# Nanobody substitutions against a STAS-like domain from Coprobacillaceae

A loop tyrosine, just ahead of the start of a helix, marks the site studied on this STAS-like domain-containing protein from Coprobacillaceae. The binder is a nanobody, numbered sequentially along its chain rather than by an antibody scheme. All structures and binding changes are computed predictions, not measurements.

Target sequence: MEIEIVQYAQGDTAVSYDEGKKCYAEIKKCLNKNERIILNFKDVNYVITAFLNPIIGDLIMENDENIMNRIEIENANNDILNKIKIVKDGALLKRNDLDEE

Starting nanobody: QVQLQESGGGLVQAGGSLRLSCAASGITISTYLAAWYRQTPGKQRERIAIILLDGRTSYVDSVKGRFTISRDDAKNTMYLQMNSLIPEDTAVYYCNLLDGDFDRPIEFWGRGTQVTVSS

Folding the sequences together gives this model.
Amino acid sequence: MEIEIVQYAQGDTAVSYDEGKKCYAEIKKCLNKNERIILNFKDVNYVITAFLNPIIGDLIMENDENIMNRIEIENANNDILNKIKIVKDGALLKRNDLDEE
Amino acid sequence: QVQLQESGGGLVQAGGSLRLSCAASGITISTYLAAWYRQTPGKQRERIAIILLDGRTSYVDSVKGRFTISRDDAKNTMYLQMNSLIPEDTAVYYCNLLDGDFDRPIEFWGRGTQVTVSS
Repeated sequence: MEIEIVQYAQGDTAVSYDEGKKCYAEIKKCLNKNERIILNFKDVNYVITAFLNPIIGDLIMENDENIMNRIEIENANNDILNKIKIVKDGALLKRNDLDEE
Repeated sequence: QVQLQESGGGLVQAGGSLRLSCAASGITISTYLAAWYRQTPGKQRERIAIILLDGRTSYVDSVKGRFTISRDDAKNTMYLQMNSLIPEDTAVYYCNLLDGDFDRPIEFWGRGTQVTVSS
């Protein structure tokens, strides 16, 4: 299943927390079908971490920690990849604190 | 206290031009994403132009080529130059500053300025 991130942007920028939440709701529908998910950043030049947090952060917190193995990132520039890593690492750290020793 | 104050709105004939200003106090515009939104009655507020921290700009298709966002860091003011205006541009225009480097965004809004484009 391919999710076009540009559909949750205005122009070539994705800076809406609420649109990030809508994107995650669509991802959840795809997860129920047991398919690999492609997050396609074609035509997206800029995101904020607050947009990515409901997409990547909530994904990690609400599912098996191996869920990122089902996610493929396509066409993201280096700035976007760095922000994805920041959000992912932050969520994994929070998850480990909740899972006990 | 953070305040954003829009000015430069008003009534203009179709095909005309206006320049909107947004002066900031209590906050430094250049450390935020800066944007212009507009809203017509009964519709959701729409972001039409944004200027990124590195100075890159982005526009929605309906204003691309007609509107130009800019900022003057020395005056702590951002602008929207609006050319070739059409009646569909009639709206309340808001300036917005956004810091999105947190789990949730931090936003500041102006009070808005009315632009009315007569046919």

Each step makes substitutions in the baseline, the best design so far, and is compared with it. Target residues are labelled as such, and all others belong to the nanobody.

## L98D and G100Y

In CDR3, Leu98 packs against target Val15, and the Gly100 backbone hydrogen-bonds to target Thr49 and Ala50. With L98D and G100Y, the predicted complex seems far more loosely bound, and the starting design remains the baseline.

No reliable pose emerges. Aspartate puts charge at a hydrophobic contact, and tyrosine adds bulk where the backbones meet, so either could be responsible.

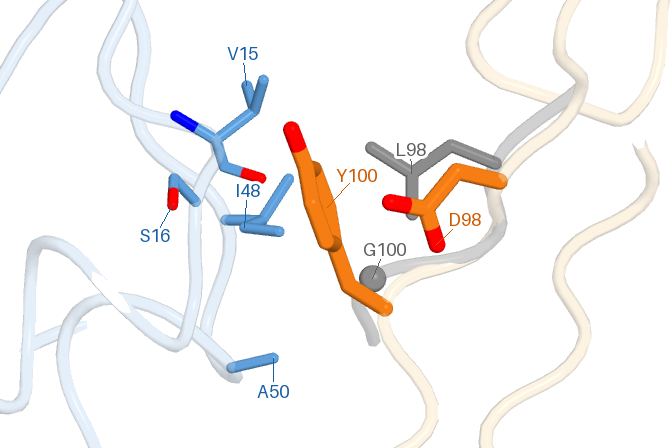
G100Y and L98D, laid onto the earlier pose near target Val15, Ser16, Ile48 and Ala50, with old side chains gray, new ones orange and target residues blue. Here and below, any dashes link polar atoms that lie close in one sampled model; some don't hold up in repeat predictions, and the text doesn't count them.

## T28S and F102G

Thr28 in CDR1 makes no steady target contact, while Phe102 in CDR3 bonds backbone to backbone with target Ala50. Judged against the baseline, T28S with F102G confers improved predicted binding, and both are carried forward.

Ser28 stays out of contact. Gly102 keeps the Ala50 bond and adds a backbone hydrogen bond to target Thr49. Glycine may let the loop settle more comfortably against the helix, although its effect is not isolated.

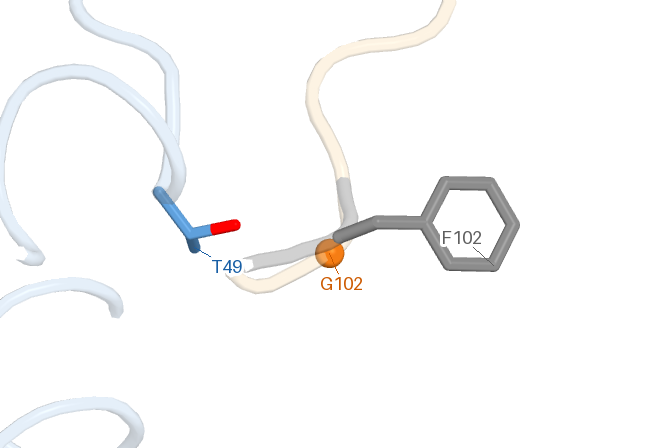
F102G beside target Thr49.

## S58R and R104L

Ser58 in CDR2 hydrogen-bonds to target Asp12, and Arg104 in CDR3 packs against and hydrogen-bonds to target Tyr17. S58R with R104L likely favors complex formation, and this design becomes the baseline.

Arg58 lies against Asp12 and forms a salt bridge, while Leu104 keeps only the packing on Tyr17. Leu33 moves from target Tyr46 to target Val15 and Ile48, and framework Arg47 loses a hydrogen bond to the backbone of target Gln10. Charge pairing and a nonpolar partner for the tyrosine ring may both help.

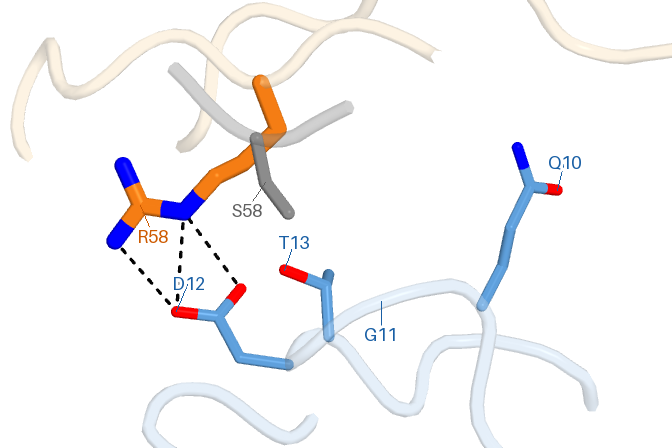
S58R near target Gln10, Gly11, Asp12 and Thr13.

## L98K and L104A

Leu98 rests on target Val15 and Leu104 on target Tyr17. With L98K and L104A, the nanobody is predicted to bind more loosely, so neither is kept.

Lys98 hydrogen-bonds to the Val15 backbone in place of packing, and Ala104 still touches Tyr17. The new bond probably does not repay the reduced hydrophobic contact across these positions.

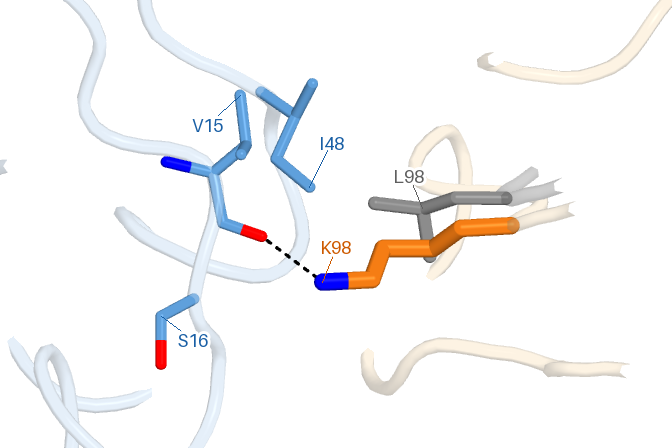
L98K near target Val15, Ser16 and Ile48.

## I50V and G100K

Ile50 in CDR2 only grazes target Val15, whereas the Gly100 backbone bonds to target Thr49 and Ala50. With I50V and G100K, the modelled binder appears to bind far less tightly, and the baseline stands.

The variant has no dependable placement. Lysine, like tyrosine before it, may not fit where glycine approaches the helix, though the shorter Val50 could also contribute.

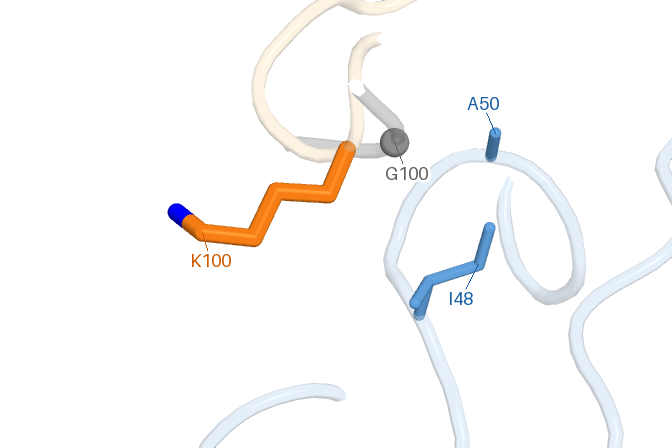
G100K near target Ile48 and Ala50.

## L33F and L104M

Leu33 in CDR1 packs against target Val15 and Ile48, and Leu104 against target Tyr17. The predicted interface for L33F with L104M is much worse than the baseline's, and both are dropped.

No trustworthy pose is found. The new side chains are still hydrophobic, which suggests a problem of shape, perhaps a rigid ring crowding the space that Leu33 fills.

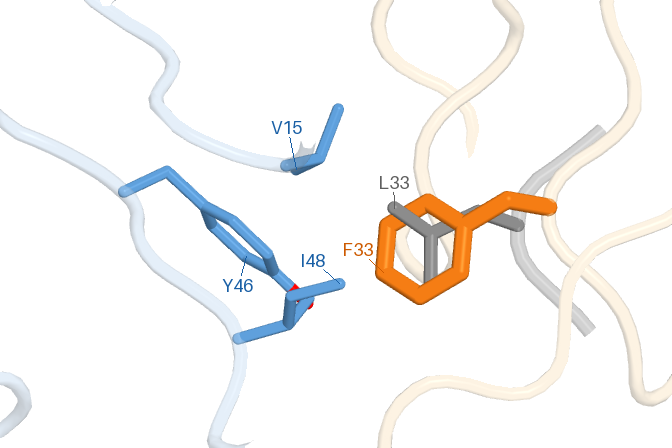
L33F near target Val15, Tyr46 and Ile48.

## A34V and D101S

Ala34 in CDR1 has no lasting target contact, and the backbone of Asp101 in CDR3 hydrogen-bonds to target Thr49. With A34V and D101S, the computed complex seems more tightly bound, and both join the baseline.

Val34 remains out of contact and Ser101 only brushes Thr49. Gly100 and Gly102 each give up a bond to Thr49, and Leu33 leaves target Val15, while the backbone of Leu53 in CDR2 gains a hydrogen bond to target Tyr46. These contacts do not readily explain the gain, which may reflect a subtle reseating of the loops.

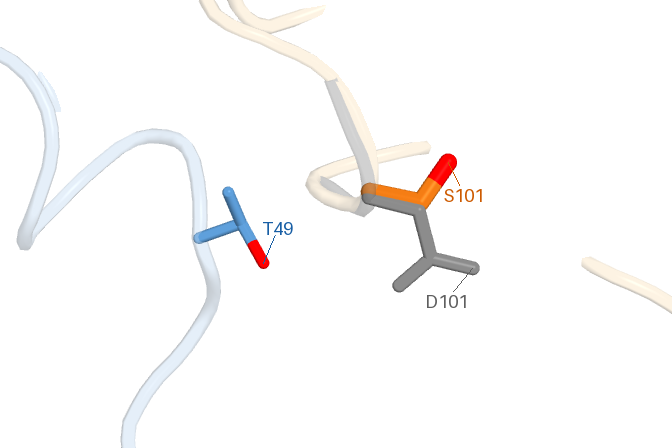
D101S beside target Thr49.

## L52I and D54L

In CDR2, Leu52 packs against target Tyr46, which Asp54 touches only lightly. Relative to the baseline, L52I with D54L confers greatly diminished predicted binding and is set aside.

Ile52 still meets Tyr46, but Leu54 makes no steady contact and the pose shifts. Leu33 loses target Ile48, and Leu53 loses its bond to Tyr46. Branching next to the backbone at 52, or the loss of a polar residue at 54, may reshape the loop.

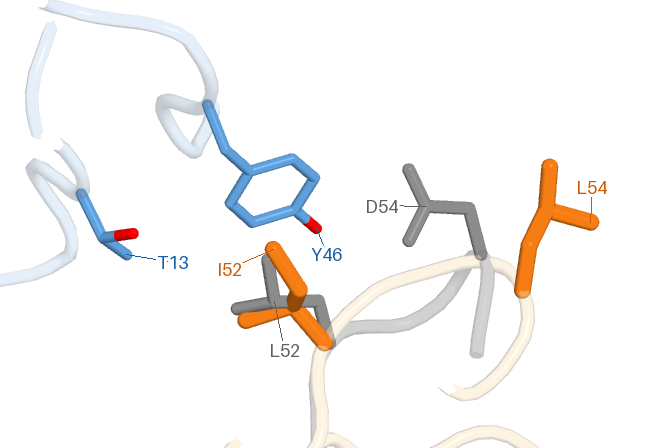
L52I and D54L near target Thr13 and Tyr46.

## L33P and G100D

Leu33 contacts target Ile48, and Gly100 pairs its backbone with those of target Thr49 and Ala50. L33P with G100D is predicted to strongly disfavor complex formation, leaving the baseline in place.

The model cannot position the variant with confidence. Proline restricts the CDR1 backbone, and aspartate again puts a side chain at the close approach to the helix. Either could disrupt docking.

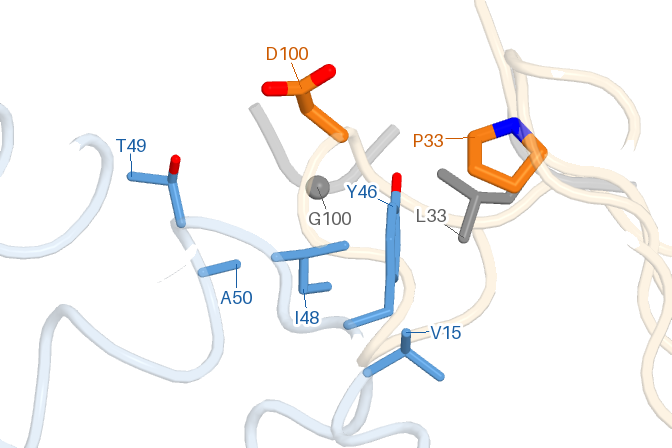
G100D and L33P, laid onto the earlier pose near target Val15, Tyr46, Ile48, Thr49 and Ala50.

## D54N and R58S

Asp54 sits at the edge of target Tyr46, and Arg58 packs against target Asp12 in a salt bridge. With D54N and R58S, the nanobody is expected to bind more loosely, and the pair is not retained.

Asn54 remains marginal, and Ser58 offers Asp12 only a hydrogen bond. Arg47 regains its bond to the target Gln10 backbone, but Leu53 loses its bond to Tyr46. The missing salt bridge is the likeliest cost.

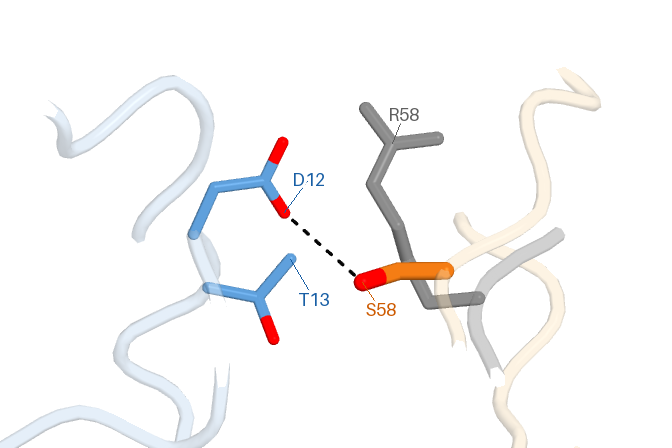
R58S near target Asp12 and Thr13.

## L33Y and L52I

Leu33 and Leu52 pack against target Ile48 and Tyr46, respectively. With L33Y and L52I, the binder appears to bind far less tightly in the model, so both leucines stay.

No clear binding mode results. The outcome echoes those with Phe33 and with the earlier Ile52, suggesting that this surface is selective about side-chain shape.

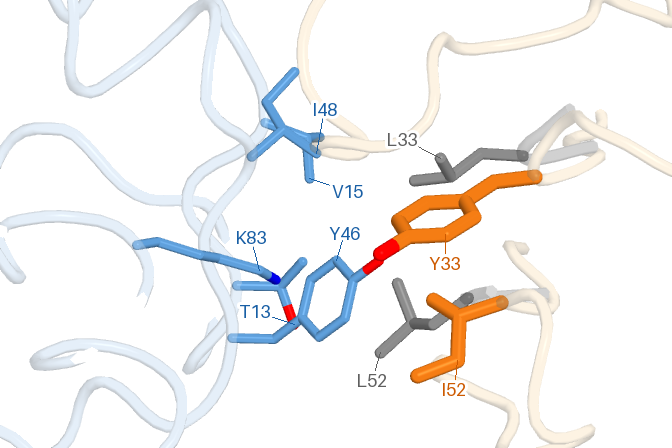
L33Y and L52I, laid onto the earlier pose near target Thr13, Val15, Tyr46, Ile48 and Lys83.

## S101G and G102D

Ser101 lightly touches target Thr49, and Gly102 bonds to the backbone of target Ala50. The interface for S101G with G102D is likely worse than the baseline's, and neither is adopted.

Gly101 forms a backbone hydrogen bond to Thr49, and Asp102 keeps the Ala50 bond, so contacts do not account for the loss. Moving the glycine along the loop may alter its preferred conformation.

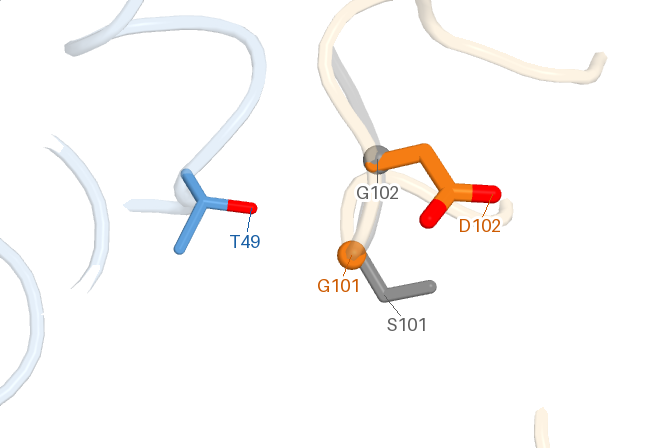
G102D and S101G beside target Thr49.

## R58S and G102F

Arg58 forms the salt bridge with target Asp12, and Gly102 meets target Ala50 through its backbone. With R58S and G102F, both returns to starting residues, the predicted complex seems much more loosely bound, and the baseline is unchanged.

Ser58 only skims target Asp12 and Thr13, while Phe102 keeps the Ala50 bond. Arg47 gains hydrogen bonds to target Gln10 and Thr13, Leu33 slips from target Ile48 to Tyr46, and the Leu53 bond disappears. The reversions apparently restore much of the starting arrangement.

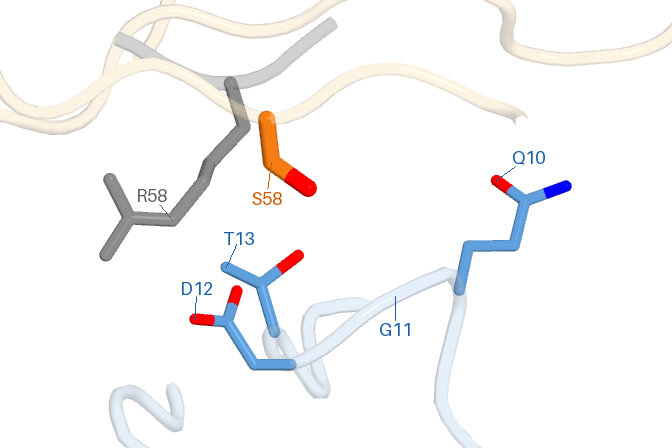
R58S near target Gln10, Gly11, Asp12 and Thr13.

## R58S and S101D

Arg58 pairs with target Asp12, and Ser101 is in faint contact with target Thr49. Against the baseline, R58S with S101D confers sharply diminished predicted binding and is discarded.

Ser58 hydrogen-bonds to Asp12, and the backbones of Gly100, Asp101 and Gly102 all regain bonds to Thr49. However, Leu33 trades target Ile48 for Tyr46, and Leu53 loses its bond. Extra hydrogen bonds to Thr49 do not seem to offset these changes and the lost salt bridge.

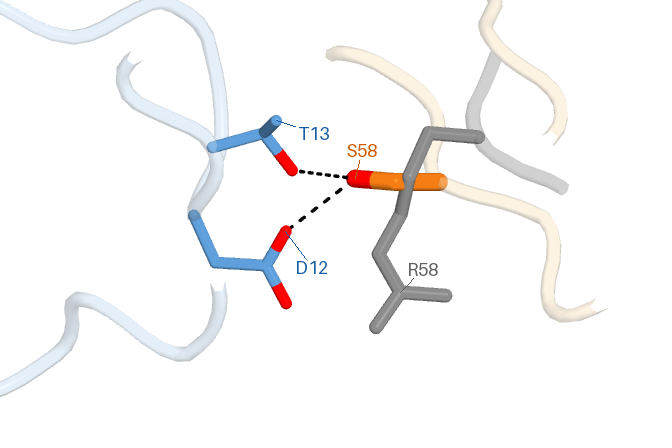
R58S beside target Asp12 and Thr13.

## R58K and G102T

Arg58 both packs against and salt-bridges to target Asp12, while Gly102 bonds to the target Ala50 backbone. R58K with G102T likely disfavors complex formation by a wide margin, so Arg58 and Gly102 remain.

Lys58 keeps the salt bridge without the packing. Thr102 loses the backbone bond and only grazes target Thr49 and Ala50, and Leu53 releases target Tyr46. Charge alone may not replace arginine's broad, flat end group, or the branched threonine may distort CDR3.

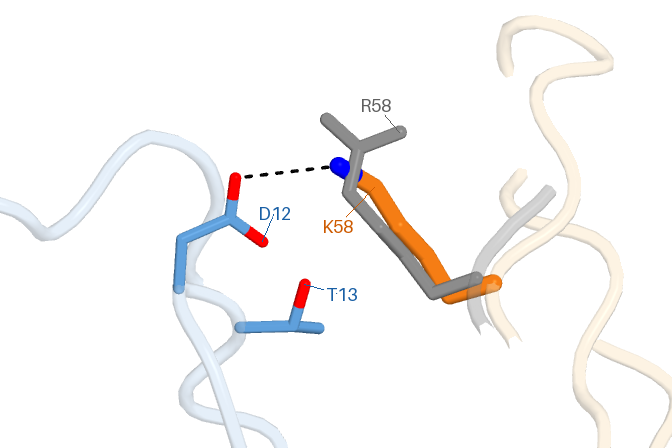
R58K near target Asp12 and Thr13.

## I50V and L52Y

Ile50 has slight contact with target Val15, and Leu52 lies against target Tyr46. With I50V and L52Y, the nanobody is predicted to bind far more loosely, and neither is carried forward.

The placement is unreliable. Tyrosine may be too large beside Tyr46, but Val50 has now appeared in two variants without a settled pose and cannot be assumed harmless.

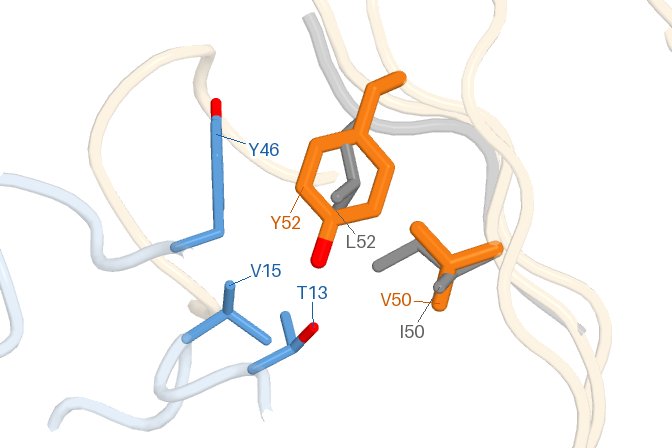
L52Y and I50V, laid onto the earlier pose near target Thr13, Val15 and Tyr46.

## L33V and L98V

Leu33 packs against target Ile48, and Leu98 against both target Val15 and Ile48. With L33V and L98V, the modelled binder appears to bind much less tightly, and the baseline holds.

No convincing pose is obtained. Valine is hydrophobic but shorter than leucine, so the substitutions together probably leave this patch underfilled.

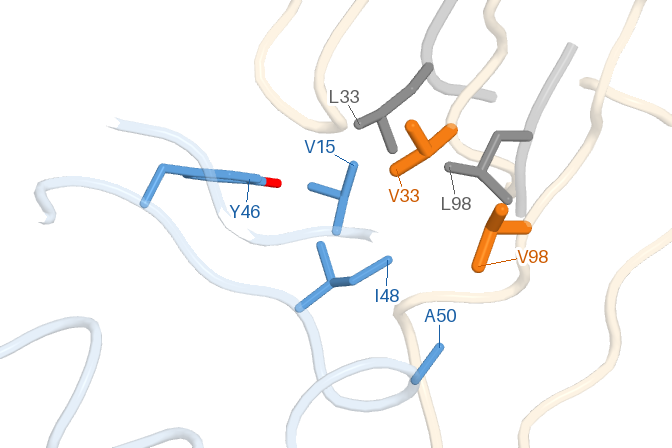
L98V and L33V near target Val15, Tyr46, Ile48 and Ala50.

## R58S and L104K

Arg58 engages target Asp12, and Leu104 packs against target Tyr17. The computed interface for R58S with L104K is far worse than the baseline's, and the pair is left out.

Ser58 hydrogen-bonds to target Asp12 and Thr13, Arg47 gains contacts with target Gln10 and Thr13, and Lys104 still rests on Tyr17. Leu33 loses target Ile48, and Leu53 loses target Tyr46. The absent salt bridge probably matters again, and a charged residue may suit Tyr17 less well than leucine.

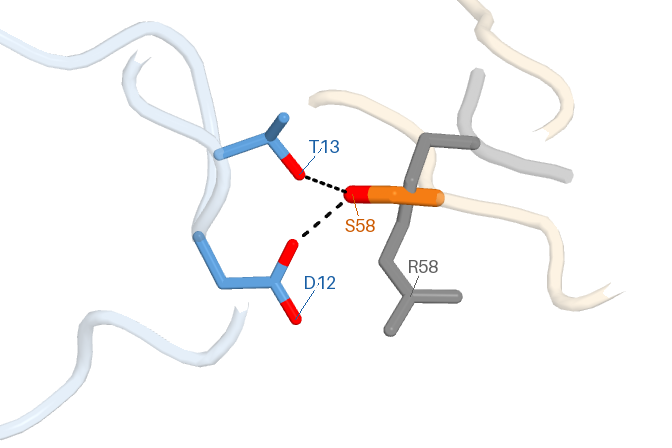
R58S next to target Asp12 and Thr13.

## The final design and what the predictions favor

The best design carries T28S, A34V, S58R, D101S, F102G and R104L. Its interface is modelled with confidence, and its predicted binding is far better than that of the starting nanobody.

Final nanobody: QVQLQESGGGLVQAGGSLRLSCAASGISISTYLVAWYRQTPGKQRERIAIILLDGRTRYVDSVKGRFTISRDDAKNTMYLQMNSLIPEDTAVYYCNLLDGSGDLPIEFWGRGTQVTVSS

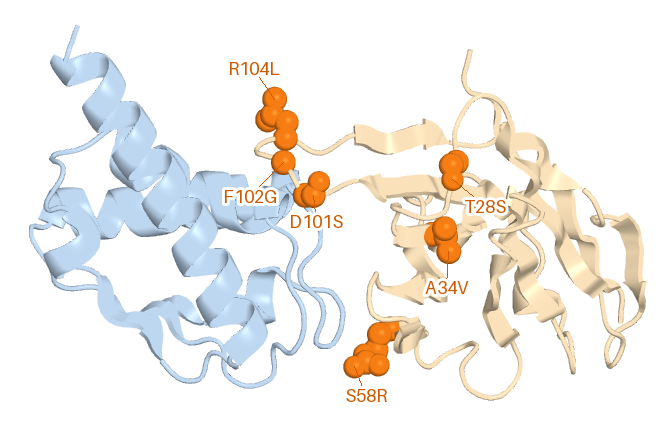
The whole final complex, with the target pale blue, the binder pale orange and side chains that differ from the start as orange spheres.

Because substitutions come in pairs, each preference is an inference. The predictions favor leucines at 33, 52 and 98 against the hydrophobic surface of target Val15, Tyr46 and Ile48, with Ile50 retained nearby and the Leu53 backbone bonded to target Tyr46. At the helix, they favor Gly100 and Gly102 for backbone pairing with target Thr49 and Ala50, with a small, neutral serine between them.

Around this center, target Asp12 is best matched by arginine at 58, and target Tyr17 by leucine at 104 alongside Pro105. Framework Arg47 contacts target Gln10, and Asp103 contacts target Asn53 and forms a salt bridge with target Lys94, although neither these two positions nor Pro105 is varied.

The predictions argue against any side chain at 100, bulk at 102, charge at 98, serine at 58, and rings or shorter or differently branched replacements for the central leucines. They favor a close fit of shape and the arginine salt bridge over simply adding hydrogen bonds.